The target is the bacterial regulatory protein BlaR1.

Target sequence: MKSLLYLKYLKKQSLYLNENEKNKIDTILFNHQYKKNIVIRKAETIQSPITFWYGKYIILIPSSYFKSVIDKRLKYIILH

Starting binder: SPPPPPEGMSPEELEAMRIAMELAYALIRDQRRAEAEEEEEESEEERELLRDFDRAYENWRRNNYSPEAYRELLEAMRRFA

The predicted pose of the binder on its target:
Amino acid sequence: MKSLLYLKYLKKQSLYLNENEKNKIDTILFNHQYKKNIVIRKAETIQSPITFWYGKYIILIPSSYFKSVIDKRLKYIILH
Amino acid sequence: SPPPPPEGMSPEELEAMRIAMELAYALIRDQRRAEAEEEEEESEEERELLRDFDRAYENWRRNNYSPEAYRELLEAMRRFA
Repeated sequence: MKSLLYLKYLKKQSLYLNENEKNKIDTILFNHQYKKNIVIRKAETIQSPITFWYGKYIILIPSSYFKSVIDKRLKYIILH
Repeated sequence: SPPPPPEGMSPEELEAMRIAMELAYALIRDQRRAEAEEEEEESEEERELLRDFDRAYENWRRNNYSPEAYRELLEAMRRFA
């Protein structure tokens, strides 16, 4: 039962992909159409992909996987 | 937490896992290549981690996306990220 509350939390913390991220996903998957009950979103709170069922099969990708090298360097800032 | 289903994964579950890992693999490889271009070289340790990640990915595919291979792929991914 903790897993249902945890999954609800994960779904609530998930973010929709922006257009650039959607385009990247479409390129990787070659515009493969997947079943309507599968949704791809991102999350800031995870370090590796998670899949689960909560009304639909939800795929969460860590937001960091979409960040560019420049974004990572700014976060690191330089202090190195 | 609820126990896992005794019958294993449904076709939809397997497809979702497959999509998630294909995306993760491609995204991580793209980031790694871009980082290498910015730094102009990779350490031997980074090459070994990437090689282990590639190997775990290929093993997971070859073993029909087994849950055991999936767990090892996740572990390799965490060490790399």

All structures here were computed, and every outcome reflects a model's assessment of the predicted interface rather than a measurement.

The first mutant, Glu39Gly, ranked far better than the starting binder and became the working design. The model had been unable to place the original with confidence. Gly39 sat in a binder loop and made no lasting contact with the target, so the contacts did not explain the gain. Removing a charge or freeing the backbone may have helped.

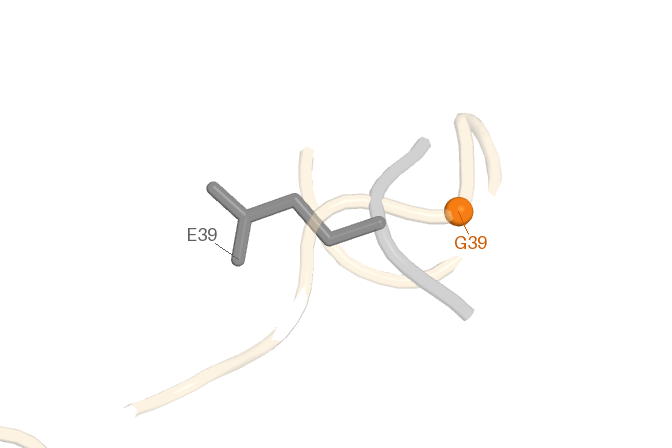
Glu39Gly, with no target residue near enough to draw; close-ups show old side chains in gray, new ones in orange and target residues in blue. Here and below, any dashes link polar atoms that lie close in one sampled model; some don't hold up in repeat predictions, and the text doesn't count them.

Ile19Lys, in the binder's first helix, was predicted to impair binding severely. Isoleucine had packed against the target's Tyr34 and Ile59, whereas the lysine mutant had no reliable placement. Burying a charge against these largely nonpolar side chains was probably too costly.

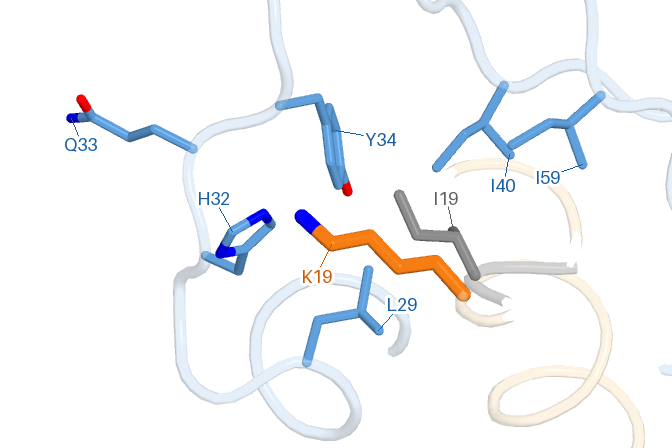
Ile19Lys, overlaid on the earlier design's pose, with target Leu29, His32, Tyr34, Ile40 and Ile59.

The next mutant combined Glu15Gln, Ile19Thr, Leu27Phe and Ala34Asp, all in the first helix, and came out far behind in the prediction. Its position on the target became uncertain. Glu15 had formed a salt bridge with target Lys35, a hydrogen bond with His32 and a packing contact with Ile38. Leu27 had nestled among target Lys24, Ile28, Tyr65 and Phe66, while Ala34 only grazed Val69. Lost charge pairing, a more polar residue at 19 or crowding at 27 could each have contributed.

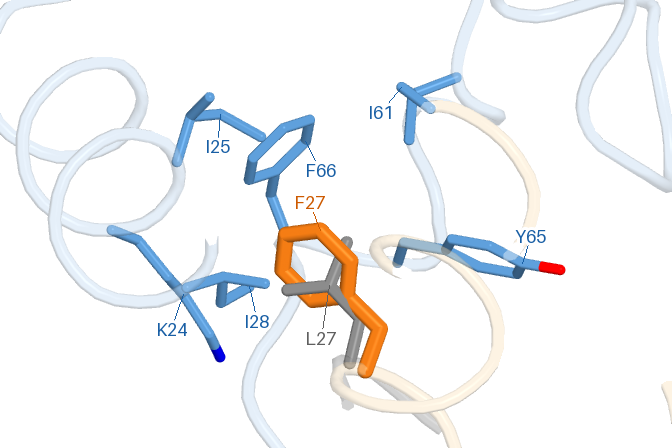
Leu27Phe with target Lys24, Ile25, Ile28, Ile61, Tyr65 and Phe66.

Ala16Val ranked about level with the working design and was not kept. Alanine in this first-helix position had touched target Ile59, and valine also reached Ile38, Thr51 and Tyr57. However, the hydrogen bonds from binder Ser10 to target Tyr57 and from binder Glu15 to target His32 disappeared, perhaps offsetting the extra packing.

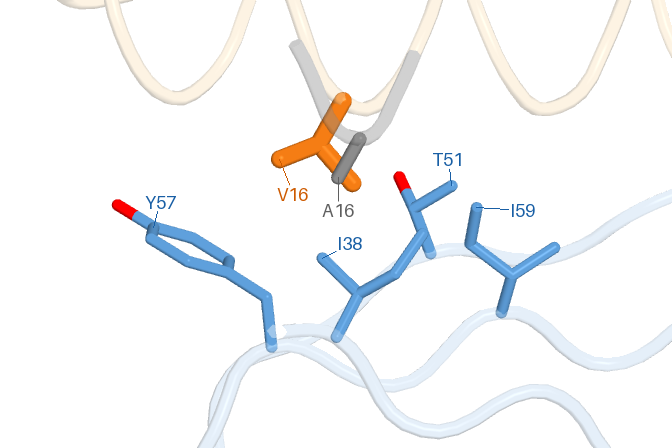
Ala16Val with target Ile38, Thr51, Tyr57 and Ile59.

At the neighboring position, Met17Ala left predicted binding essentially unchanged and was also set aside. Both residues merely brushed target Thr51, suggesting that the long side chain had contributed little.

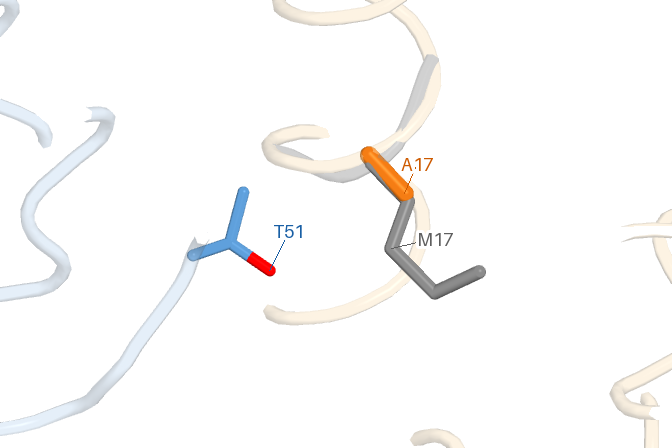
Met17Ala with target Thr51.

A mutant carrying Pro3Leu, Leu23Ile, Asn63Thr and Tyr65His scored above the working design and replaced it. In the first helix, Ile23 kept leucine's hydrophobic contacts with target Ile25, Leu29, Ile40 and Ile61, but not Ile28. Leu3, in the binder's opening loop, gained a contact with target Lys2, and binder Ala24 now met target Pro49. Binder positions 63 and 65 had no consistent target contact before or after. No single mutation could be credited.

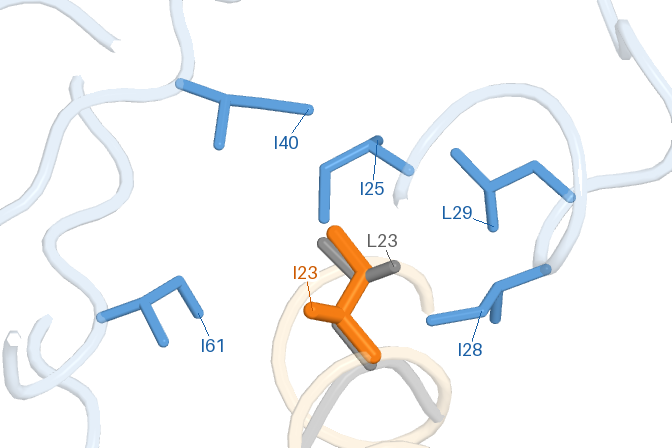
Leu23Ile with target Ile25, Ile28, Leu29, Ile40 and Ile61.

Glu13Met was predicted to improve binding and was carried forward. Near the start of the first helix, glutamate had rested against target Tyr57 alone, while methionine extended to Thr51 and Phe52 as well. A flexible, nonpolar side chain probably suited these aromatic-rich strands better than a carboxylate did. Binder Glu12 also gained a salt bridge with target Lys35.

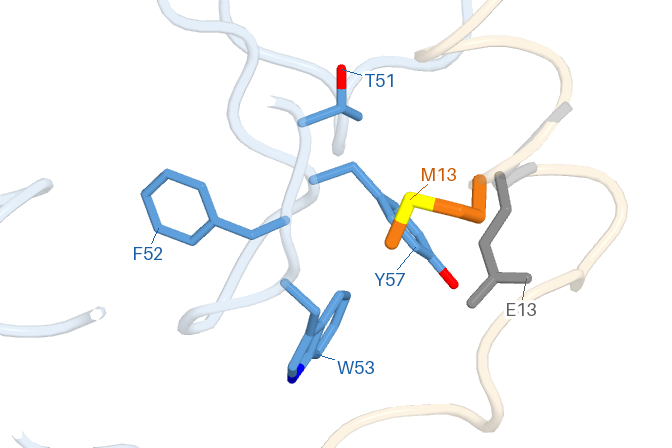
Glu13Met with target Thr51, Phe52, Trp53 and Tyr57.

Met77Gln, in the binder's third helix, gave a poorer predicted binder. Methionine had packed against target Pro49. Glutamine instead lay against target Tyr65 and hydrogen-bonded to it, and binder Met21 lost its own contact with Pro49. The new polar interaction apparently did not make up for the lost hydrophobic cover over the proline.

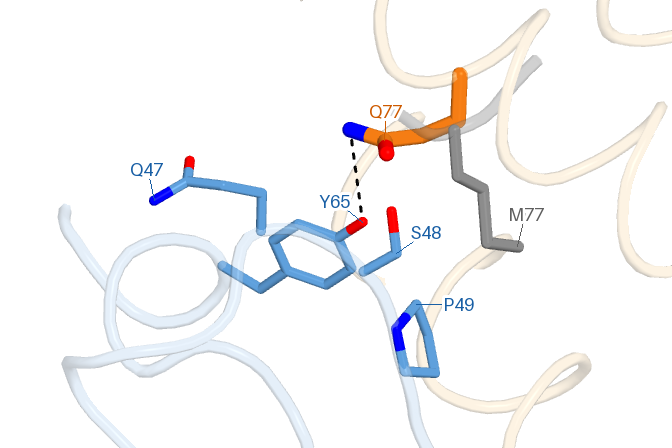
Met77Gln with target Gln47, Ser48, Pro49 and Tyr65.

Glu42Leu came out ahead in the prediction and became the working design. Neither residue at this loop position engaged the target consistently. Elsewhere, binder Met77 gained a contact with target Tyr65, and binder Ala81 lost one with Gln47. As with Glu39Gly, any benefit appeared to be indirect, and its cause was unclear.

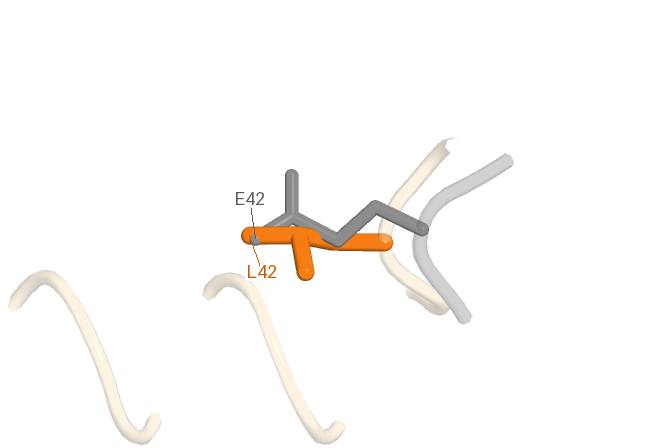
Glu42Leu, with no target residue near enough to draw.

Together, Pro5Lys, Met17Arg, Glu22Arg and Glu37Arg ranked far worse. Loop residue Pro5 had packed against target Trp53, a contact that lysine lacked. In the first helix, Arg17 still touched target Thr51, Arg22 leaned on Leu29, which glutamate had only skimmed, and position 37 stayed out of contact. Binder Ala16, Ala24 and Met77 each lost some packing. Adding so much positive charge opposite a lysine-rich target may have hurt, though the mutations were not separated.

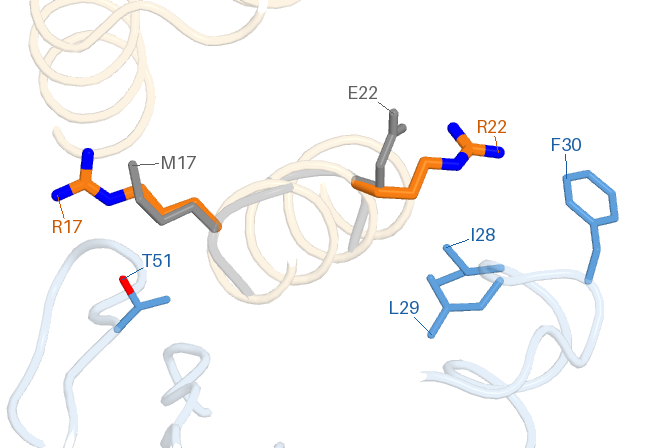
Glu22Arg and Met17Arg with target Ile28, Leu29, Phe30 and Thr51.

Another combination, Pro5Leu, Ala24Val, Glu38Asn and Arg78Tyr, scored far below the working design. Leucine did not preserve proline's contact with target Trp53. Asn38, at the end of the first helix, touched target Val69 but gave up the salt bridge to Arg73, and Tyr78, in the third helix, lost arginine's hydrogen bond to target Ser48. Val24 retained alanine's contacts with target Pro49 and Tyr65, while binder Met77 lost both, possibly displaced by the added bulk. Any of these changes might have mattered.

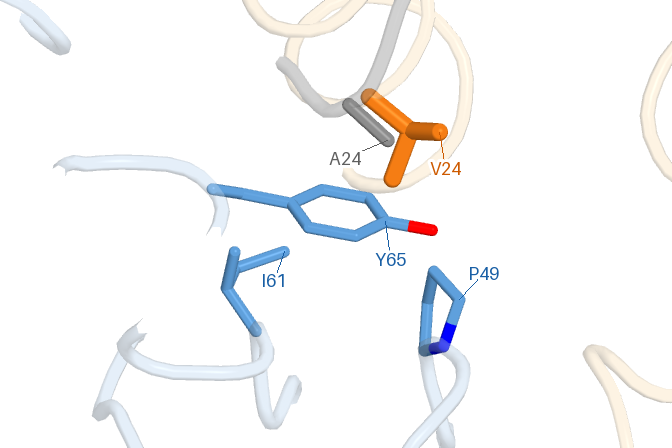
Ala24Val with target Pro49, Ile61 and Tyr65.

With Ala26Ile, predicted binding was sharply impaired. Both side chains packed against target Ile28, so the larger one found no new partner. Farther along the same helix, binder Glu15 and Ala16 lost contact with target Ile38, and Ala16 also left Ile59. The bulkier, branched residue may have levered the helix out of position.

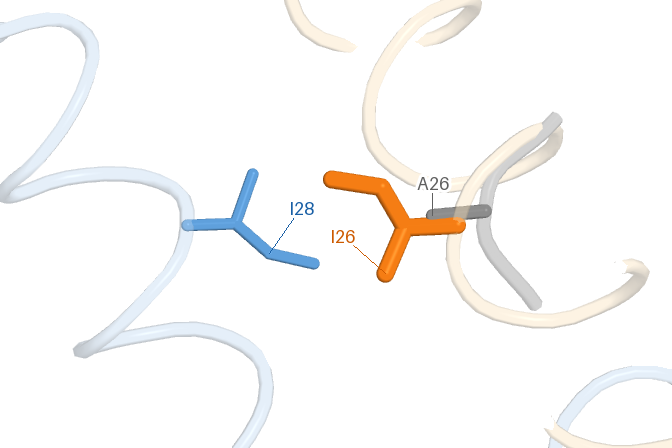
Ala26Ile with target Ile28.

Ser10Ile, in the loop before the first helix, ranked worse. Serine had hydrogen-bonded to target Tyr57, whereas isoleucine, which has no hydroxyl, hardly reached it. The lost bond was the likely cause.

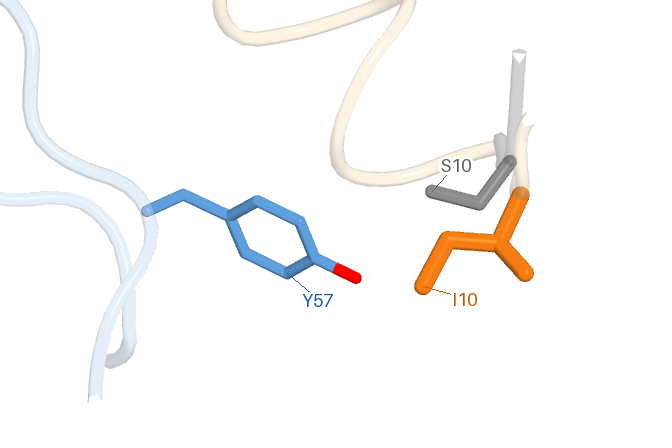
Ser10Ile with target Tyr57.

Glu37Asp made no clear difference to the prediction, and the working design was retained. Shortening this first-helix side chain preserved its charge, and neither form had a persistent partner on the target.

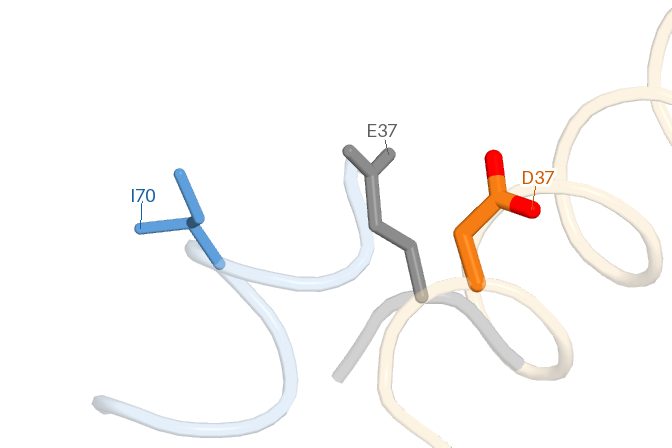
Glu37Asp with target Ile70.

Gln31Leu scored on a par with the working design and was not adopted. From the first helix, glutamine had hydrogen-bonded to the backbone of target Ser64 and Lys67, while leucine packed against Ser68. Polar and nonpolar contacts seemed roughly interchangeable here.

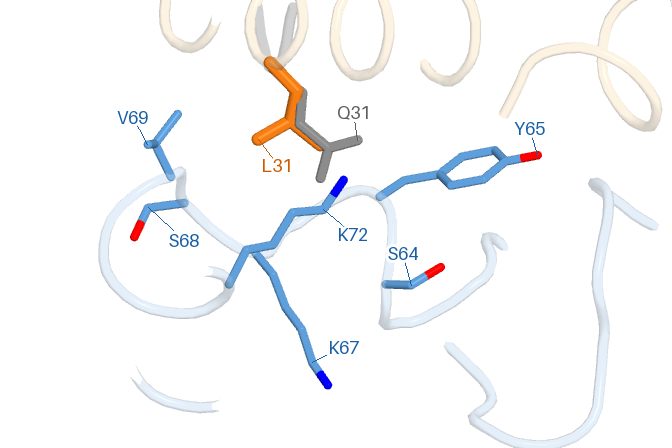
Gln31Leu with target Ser64, Tyr65, Lys67, Ser68 and Val69.

The mutant with Glu12Ser, Met17Gln, Ala34Asn and Leu74Asp was a poorer predicted binder. Ser12 still touched target Tyr57 but reduced the salt bridge with Lys35 to a hydrogen bond. Gln17 kept the contact with target Thr51, and position 34 remained unengaged. In the third helix, Asp74 hydrogen-bonded to target Ser48, which leucine had scarcely touched. Binder Ala16 lost its packing on target Ile38, as did Met77 on Tyr65. These losses may have outweighed the new polar contacts, but no mutation was tested alone.

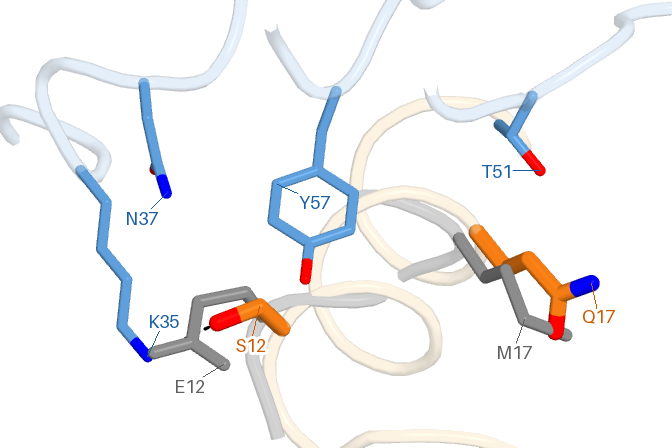
Glu12Ser and Met17Gln with target Lys35, Asn37, Thr51 and Tyr57.

The best design overall carried Pro3Leu, Glu13Met, Leu23Ile, Glu39Gly, Glu42Leu, Asn63Thr and Tyr65His. It ranked far better than the start and had a confidently predicted interface.

Final binder: SPLPPPEGMSPEMLEAMRIAMEIAYALIRDQRRAEAEEGEELSEEERELLRDFDRAYENWRRTNHSPEAYRELLEAMRRFA

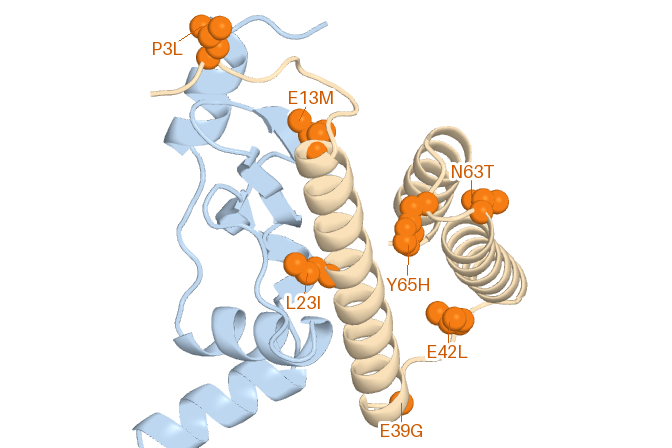
The final complex, with the target in pale blue, the binder in pale orange and side chains that differ from the start as orange spheres.

The predictions favored a binder whose first helix laid nonpolar side chains along the target: Met13 against Thr51, Phe52 and Tyr57, Ile19 against Leu29, Tyr34 and Ile59, Ile23 against Ile25, Leu29, Ile40 and Ile61, and Leu27 against Ile28, Tyr65 and Phe66. From the third helix, Met77 covered target Pro49 and Tyr65. Small residues suited binder position 26, where alanine was preferred, and position 10, where serine could hydrogen-bond to target Tyr57.

Around this core, binder Pro5 met target Trp53, Glu12 and Glu38 paired with target Lys35 and Arg73, and Arg78 bonded to target Ser48, although these were only tested in combinations. Binder positions 16, 17, 31 and 37 tolerated the single substitutions tried, and replacing the loop glutamates at 39 and 42 helped without direct contact. The predictions argued against a charge at 19, bulk at 26, a polar replacement at 77, loss of the hydroxyl at 10 and, less certainly, a large increase in positive charge.